# A nanobody against a DUF6292 domain-containing protein

An arginine on a helix, one turn from a glutamate, marks this site on a DUF6292 domain-containing protein from Pseudonocardiaceae. A second helix and nearby loops complete the surface. All structures and binding outcomes here are computed, not measured.

Target: MDADTTDDLSRGLAAYVHAVAKALDVPVEGTTCEVSDTATAYLALATRLANYPDHDLMLVWSEQHGWEAAVETEPGVVTEVIAYFGDEPLPEPGQVLAFVRAIVEGRHWGGSRPTFSTVDNRRELAARSSRYITGRDSDT

Starting nanobody: QVQLVESGGGLVQAGGSLRLSCAASGFTSSILATYWYRQAPGKEREWVAAIAANIDWTEYADSVKGRFTISRDNAKNTVYLQMNSLKPEDTAVYYCYVLSRGIYWGQGTQVTVSA

The two are predicted to dock like this:
């Protein structure tokens, strides 16, 4: 893994996560994004599930599994995964919004936890996420 | 407190057009997306169209693609459904649905398309 690929993925993934956060009205303070030996991200949603009214919904992303939705039933200790997005590691922000809607409705979404190859996939992730980087400036 | 007011329904001949409106008020949390659903007599409620509040993203059920257009006016907190080339099978009560902190439904507006 060379430094240029990691830097490219760091920029692209951050931009992608911010695009998803914008669709879900998640402020920057409610996001984390890290690319190191692993690539991960986290969004804290304000939207709540009827059957977990006292717990915030969150989205967790990893290069290995893509998006998953979870609730934190014991803060800092216990999470419960509600659903996995599926066989697309970088769905469009509107598709992630549709995923959240399905979960809030209590509808079934997707199936088992996907596993994506982490061998040489970072170049593809960087290339695909780069479309979310604003080209001329940091005007947003 | 929270109100969703649908309007614009009515009786129209096949091939005609209607524009539905969904005006939202009283929300203390951000609206993330607005949806139109419809329910024909004796059938389950079905999704028709979706629009995101914060990004340029729309989606349509296959049965209405090319005939219906969803749009929003964030200054008025209002979402529209332009329905063109209406068919008798479009006859239904149309419901506004808002995703925010939770789910909110309107009371519905009747659309009747005569042959």
């Amino acid at each position: 893994m060379d430094a240029d690929t990691t830097d490219d993925l760091s920029r692209g993934l951050a931009a992608y996560v911010h695009a998803v956060a914008k669709a879900l009205d998640v402020p920057v303070e409610g996001t984390t994004c890290e690319v190191s030996d692993t690539a991960t991200a986290y969004l804290a949603l304000a939207t709540r599930l009827a059957n977990y009214p006292d717990h915030d919904l969150m989205l967790v992303w990893s290069e290995q599994h893509g998006w998953e939705a979870a609730v934190e039933t014991e803060p800092g200790v216990v999470t419960e995964v509600i659903a996995y997005f599926g066989d697309e590691p970088l769905p469009e922000p509107g598709q992630v919004l549709a995923f959240v809607r399905a979960i809030v409705e209590g509808r079934h979404w997707g199936g088992s936890r996907p596993t994506f190859s982490t061998v040489d996939n970072r170049r593809e992730l960087a290339a695909r996420s780069s479309r979310y980087i604003t080209g001329r400036d940091s005007d947003t | 407190q929270v109100q969703l007011v649908e309007s614009g329904g009515g009786l129209v001949q096949a091939g005609g057009s209607l524009r539905l409106s969904c005006a939202a008020s009283g929300f203390t949390s951000s609206i993330l997306a607005t949806y139109w659903y419809r329910q024909a007599p004796g059938k389950e409620r079905e999704w028709v169209a979706a629009i995101a509040a914060n990004i340029d993203w729309t989606e349509y059920a296959d049965s209405v693609k090319g005939r219906f257009t969803i749009s929003r006016d964030n200054a008025k907190n209002t979402v529209y459904l332009q329905m063109n080339s209406l068919k008798p099978e479009d006859t239904a009560v149309y419901y506004c649905y808002v995703l925010s902190r939770g789910i909110y439904w309107g009371q519905g507006t009747q659309v009747t398309v005569s042959a």

Numbering is sequential along each chain, with no antibody scheme. Swaps always refer to the nanobody. Each variant is built on and compared with the reference, the best design so far. Both chains start with an R101, so each is named with its owner.

## CDR contacts around target K22 to D25 and T47

With L32V+S100I, predicted affinity falls sharply. In the reference, L32 in CDR1 rests against target L24, and S100 in CDR3 makes a backbone hydrogen bond to target T47. The variant has no reliable pose, and the effects of the two β-branched replacements cannot be separated.

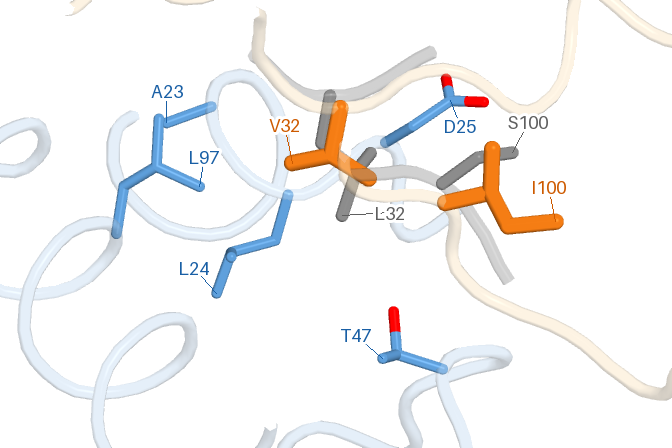
L32V+S100I overlaid on the reference pose near target L24 and T47, with old side chains gray, new ones orange and target residues blue. Each close-up shows one of several predicted models, with close polar atoms joined by dashes; only those that persist from model to model count as bonds in the text.

N54R+R101L reduces predicted binding. Position 54 in CDR2 trades contact with target K22 for a salt bridge to target D25. In CDR3, leucine removes a positive charge near target R48 and touches target T47, but the backbone hydrogen bond to R48 goes. That loss may outweigh the better charge pairing.

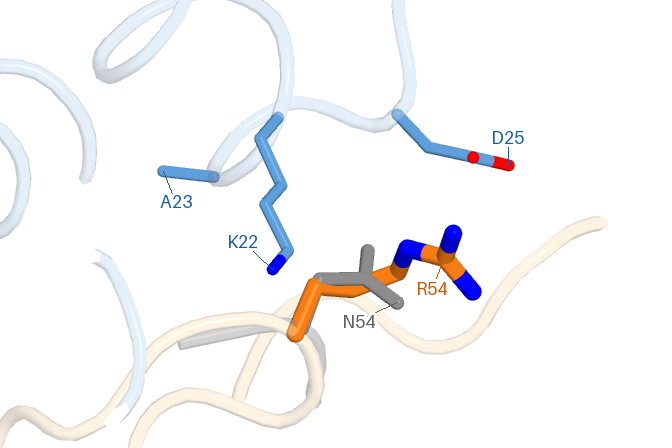
N54R beside target K22, A23 and D25.

I55V is far inferior by the score. I55 in CDR2 nestles against target K22, A23 and P93, bridging the two helices. Valine is only one carbon smaller, yet the model no longer places the nanobody with confidence, suggesting that this spot needs isoleucine's full reach.

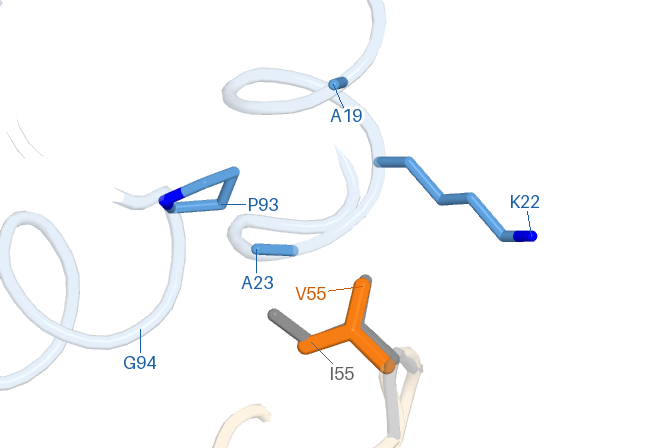
I55V among target K22, A23 and P93.

## The charged helix face and the flanking loops

Y97E raises predicted affinity and becomes the reference. The tyrosine, at the base of CDR3, lay against target R101 and E105 and hydrogen-bonded to the latter. Glutamate forms a salt bridge with that arginine instead. The new pairing, or the reduced bulk, seems to outweigh placing a negative charge near E105.

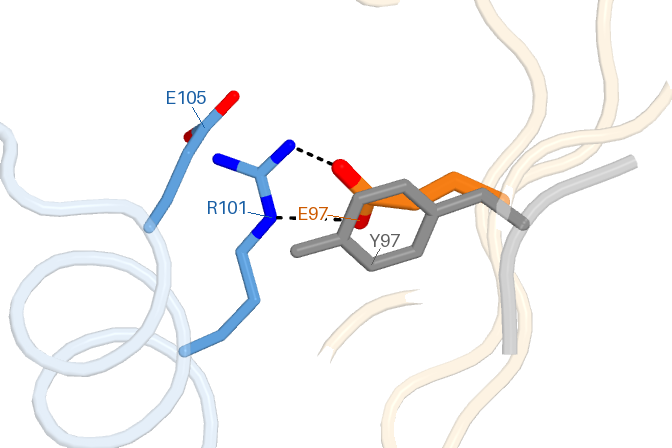
Y97E facing target R101 and E105.

Predicted binding is reduced by S30R. The CDR1 serine touches and hydrogen-bonds to target D25, while arginine makes a salt bridge there. A short, well-placed hydroxyl may be worth more than a long side chain that must give up its flexibility to pair.

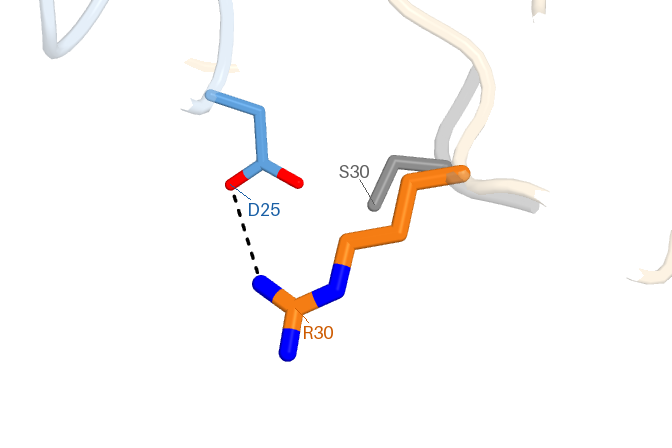
S30R next to target D25.

A33G+R101N is superior by the score, and both swaps are carried forward. Glycine gives up the CDR1 alanine's contact with target L97. Asparagine only grazes target T47 and R48, losing the backbone hydrogen bond but also the like-charge encounter. Meanwhile, nanobody Y37 gains a hydrogen bond to target E105, and nanobody W57 reaches target E92 and Q95. Charge relief or a small change in seating could be responsible, but neither swap is tested alone.

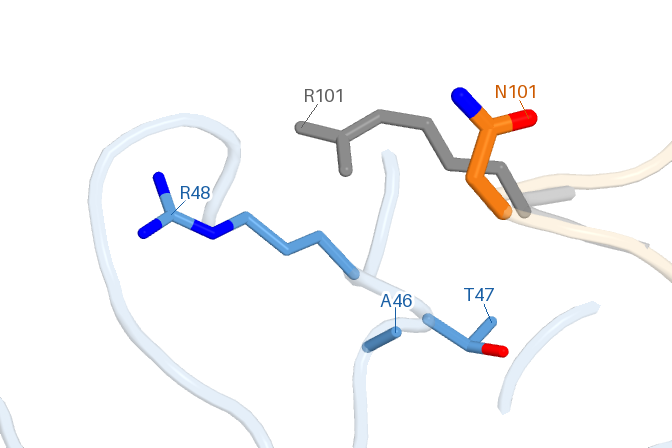
R101N beside target T47 and R48.

S30D+I55T brings a steep fall in predicted affinity, with no dependable pose. Aspartate puts a negative charge where serine bonded to the acidic target D25. Threonine puts a smaller, polar group where isoleucine met target K22, A23 and P93. Either could be costly.

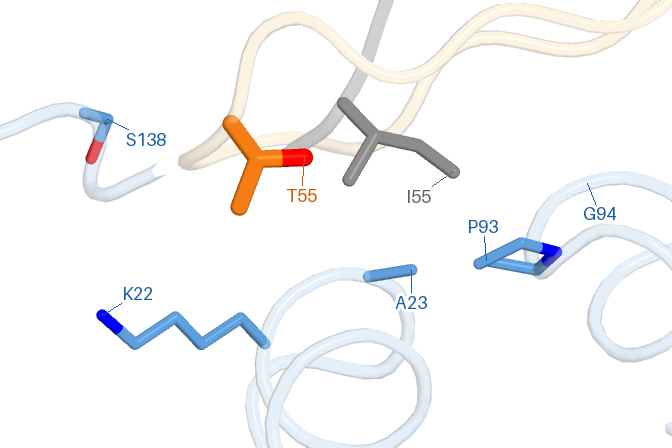
I55T, from S30D+I55T, near target K22, A23 and P93.

Predicted binding improves with E97S, which becomes the reference. Serine replaces the salt bridge to target R101 with a hydrogen bond and removes the negative charge beside target E105. Nanobody Y37 and I103 now also close in on the arginine, although W57 loses target E92 and Q95. A small neutral residue plausibly avoids repulsion while leaving its neighbours room.

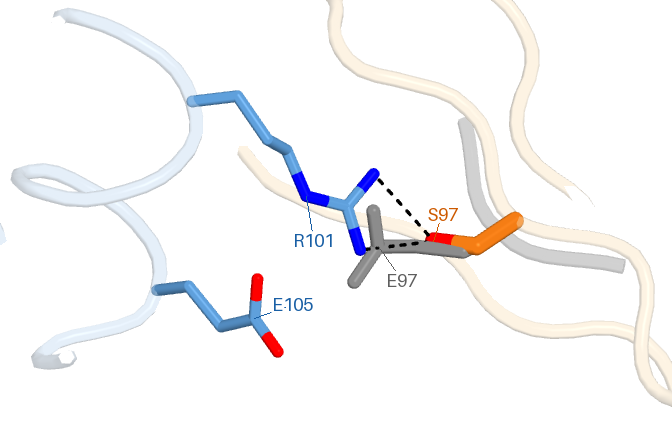
E97S facing target R101 and E105.

## Around target D25 and R101

N54R on its own leaves predicted binding essentially unchanged, and the reference stays. N54 now only brushes target K22, A23 and D25. Arginine again forms a salt bridge to D25, to no evident benefit. This hints that R101L drove the earlier paired loss, though the background has since changed.

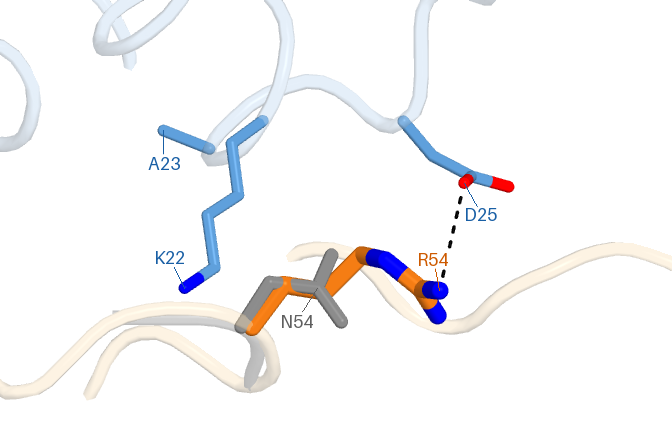
N54R beside target K22, A23 and D25.

Predicted affinity drops heavily with L32P. The leucine lies against target L24 and D25, whereas the proline variant finds no convincing pose. Proline shortens the hydrophobic reach and constrains the CDR1 backbone, and both may matter.

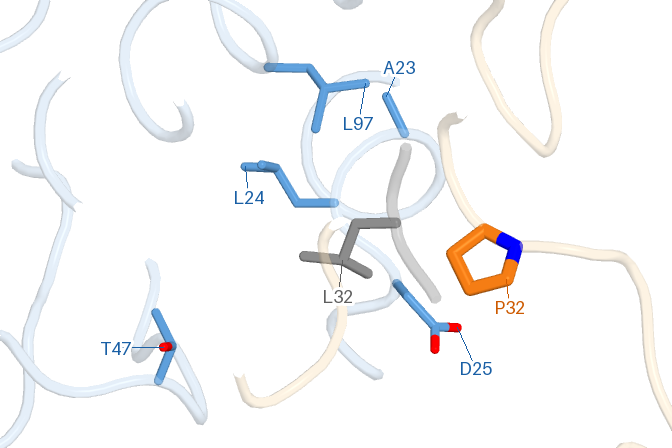
L32P overlaid on the reference pose near target L24 and D25.

V98I is about level by the score and is not kept. Either side chain at this CDR3 position makes only glancing contact with target R101, so the extra carbon apparently has little to act on.

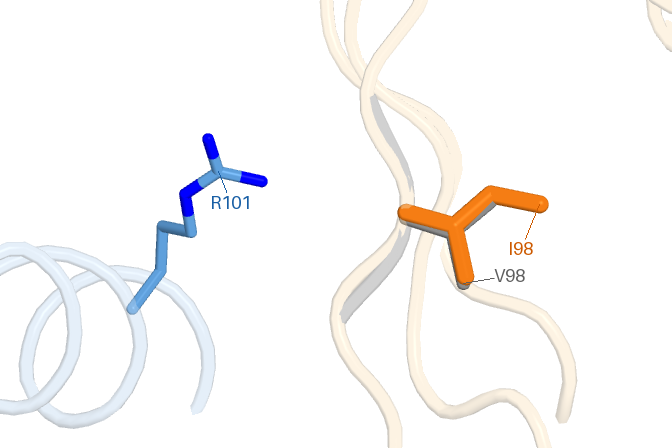
V98I near target R101.

S97N lowers predicted affinity. Asparagine hydrogen-bonds to target R101 just as serine does, so the contacts do not explain the difference. The larger amide may fit less comfortably.

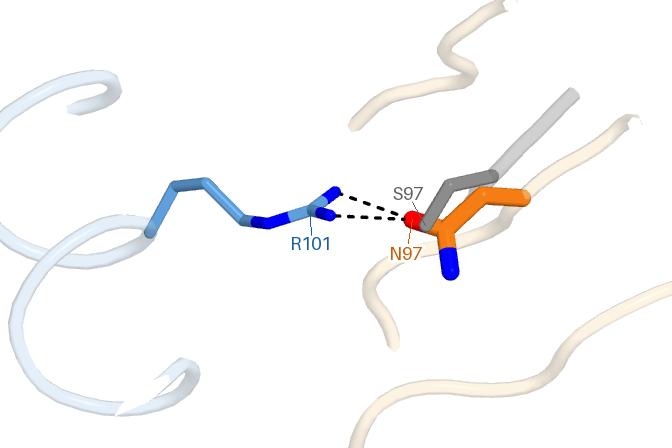
S97N facing target R101.

With N54K, predicted binding is about the same, and the reference keeps asparagine. Lysine turns a light touch into firmer contact with target A23 and D25. As with arginine, a positive charge here seems to add little.

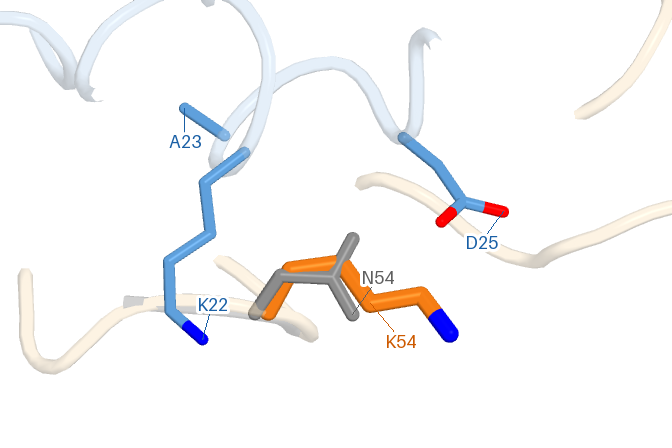
N54K beside target K22, A23 and D25.

## The hydrophobic surface across the two helices

I55T alone greatly reduces predicted binding. Threonine keeps contact with target A23 but loses K22 and P93, and a new hydrogen bond from nanobody N54 to the K22 backbone does not compensate. Lost nonpolar coverage is the likely cause, and this swap could account for the S30D+I55T result by itself.

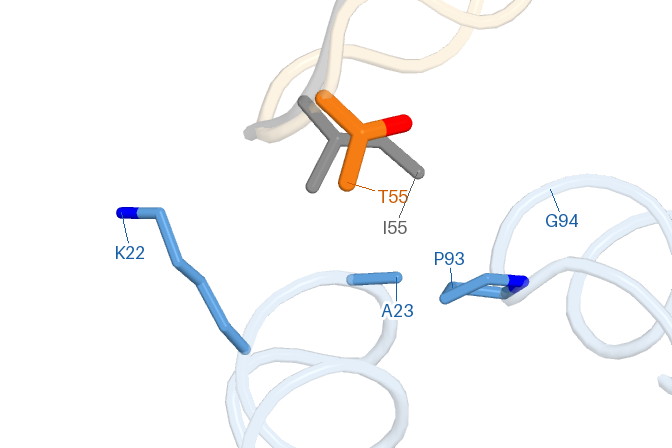
I55T among target K22, A23 and P93.

L99Y is inferior by the score. L99 in CDR3 sits against target R101 and V104, and tyrosine extends this to target L97 and V100. Nanobody L32 and N54 gain contacts too. However, nanobody Y37 and S100 lose their hydrogen bonds to target E105 and T47, and nanobody S30 packs less closely on target D25. The ring appears to shift the nanobody at the expense of these contacts.

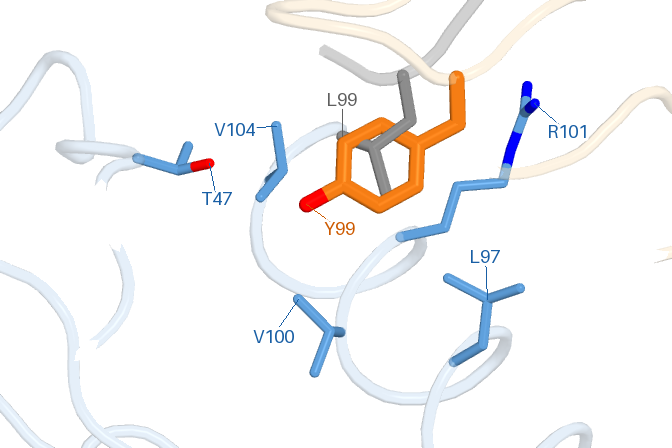
L99Y against target L97, V100, R101 and V104.

For A52F+S97I, predicted affinity falls a long way, and the pose is uncertain. A52 in CDR2 just reaches target L97, so a phenyl ring may not fit there. Isoleucine cannot supply serine's side-chain hydrogen bond to target R101. How much each swap contributes is unknown.

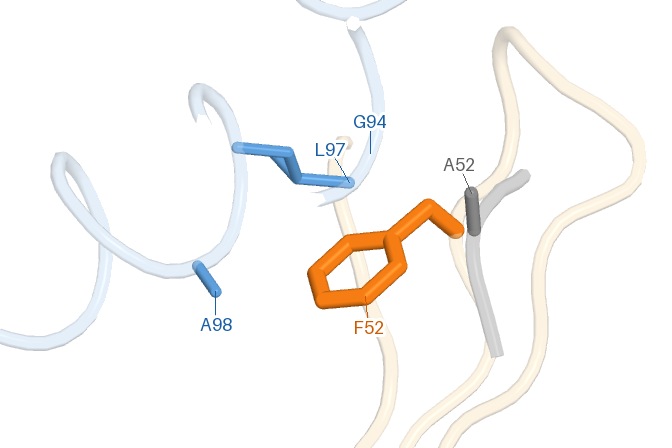
A52F, from A52F+S97I, overlaid on the reference pose near target G94, L97 and A98.

W57D+L99F cuts predicted binding severely. In CDR2, aspartate replaces tryptophan's packing on target G94 with a hydrogen bond to its backbone. Phenylalanine behaves much like tyrosine at 99, adding target L97 and V100 while the same hydrogen bonds to E105 and T47 disappear. The larger drop suggests that losing the tryptophan has its own cost, though no variant isolates it.

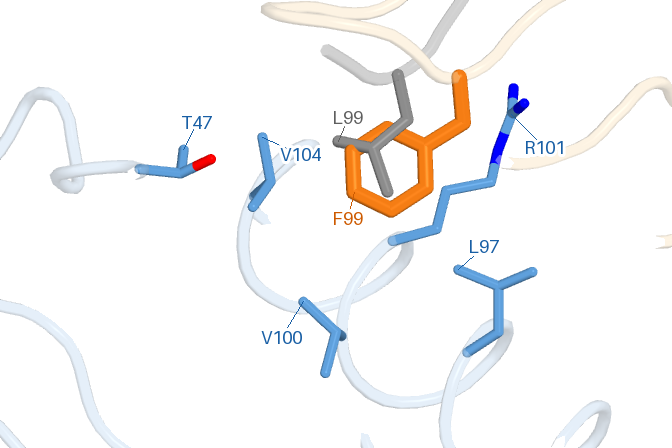
L99F, from W57D+L99F, against target L97, V100, R101 and V104.

By the score, I55E is far inferior. Glutamate holds no stable contact, even with target K22 available as a charge partner. The nanobody seems to reseat: its A52 and A53 meet target A23, and its Y35 meets target L97. Its S30, W57 and L99 lose packing on target D25, G94 and R101, respectively. The spot evidently suits a hydrocarbon side chain better than a charge.

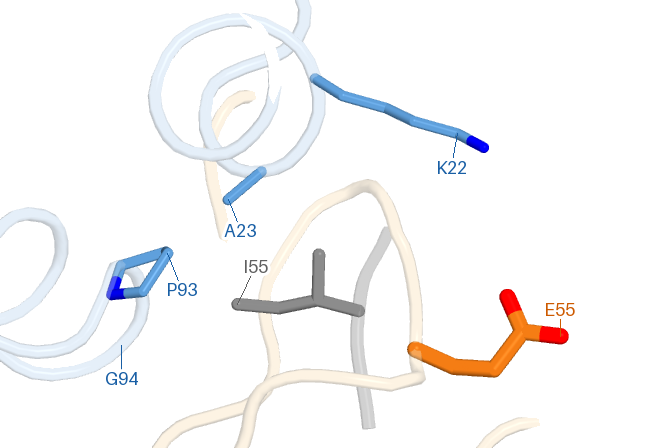
I55E near target K22, A23 and P93.

## What the target favors

The best design carries A33G+Y97S+R101N. It is far superior to the start by the score, and its predicted interface is confident.

Final nanobody: QVQLVESGGGLVQAGGSLRLSCAASGFTSSILGTYWYRQAPGKEREWVAAIAANIDWTEYADSVKGRFTISRDNAKNTVYLQMNSLKPEDTAVYYCSVLSNGIYWGQGTQVTVSA

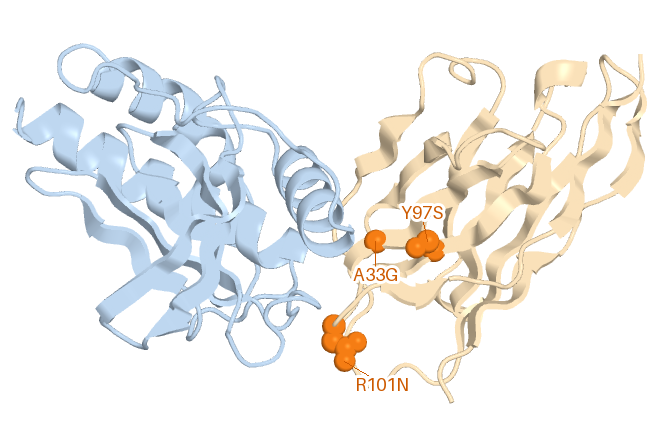
The final complex, with the target pale blue, the nanobody pale orange and the side chains that differ from the start as orange spheres.

The predictions favor isoleucine at nanobody position 55, spanning target K22, A23 and P93. Smaller, polar and charged replacements all fare much worse. They also favor keeping L32 against target L24 and D25, W57 over target G94, and a leucine at 99 against target R101 and V104, although the evidence for W57 comes from a paired swap.

At target R101, the preferred partner is a small, neutral hydrogen-bonding residue, S97, with nanobody Y35, Y37 and I103 around the arginine. At the edges, the best design retains hydrogen bonds from its S30 to target D25, its Y37 to target E105 and its S100 backbone to target T47. Nanobody G33 and N101 are supported only as a pair.

The predictions argue against proline at 32, aromatic rings at 99 and probably like charges beside target E105 or R48. Adding a salt bridge to target D25 brings no predicted gain from position 54 and a loss from position 30.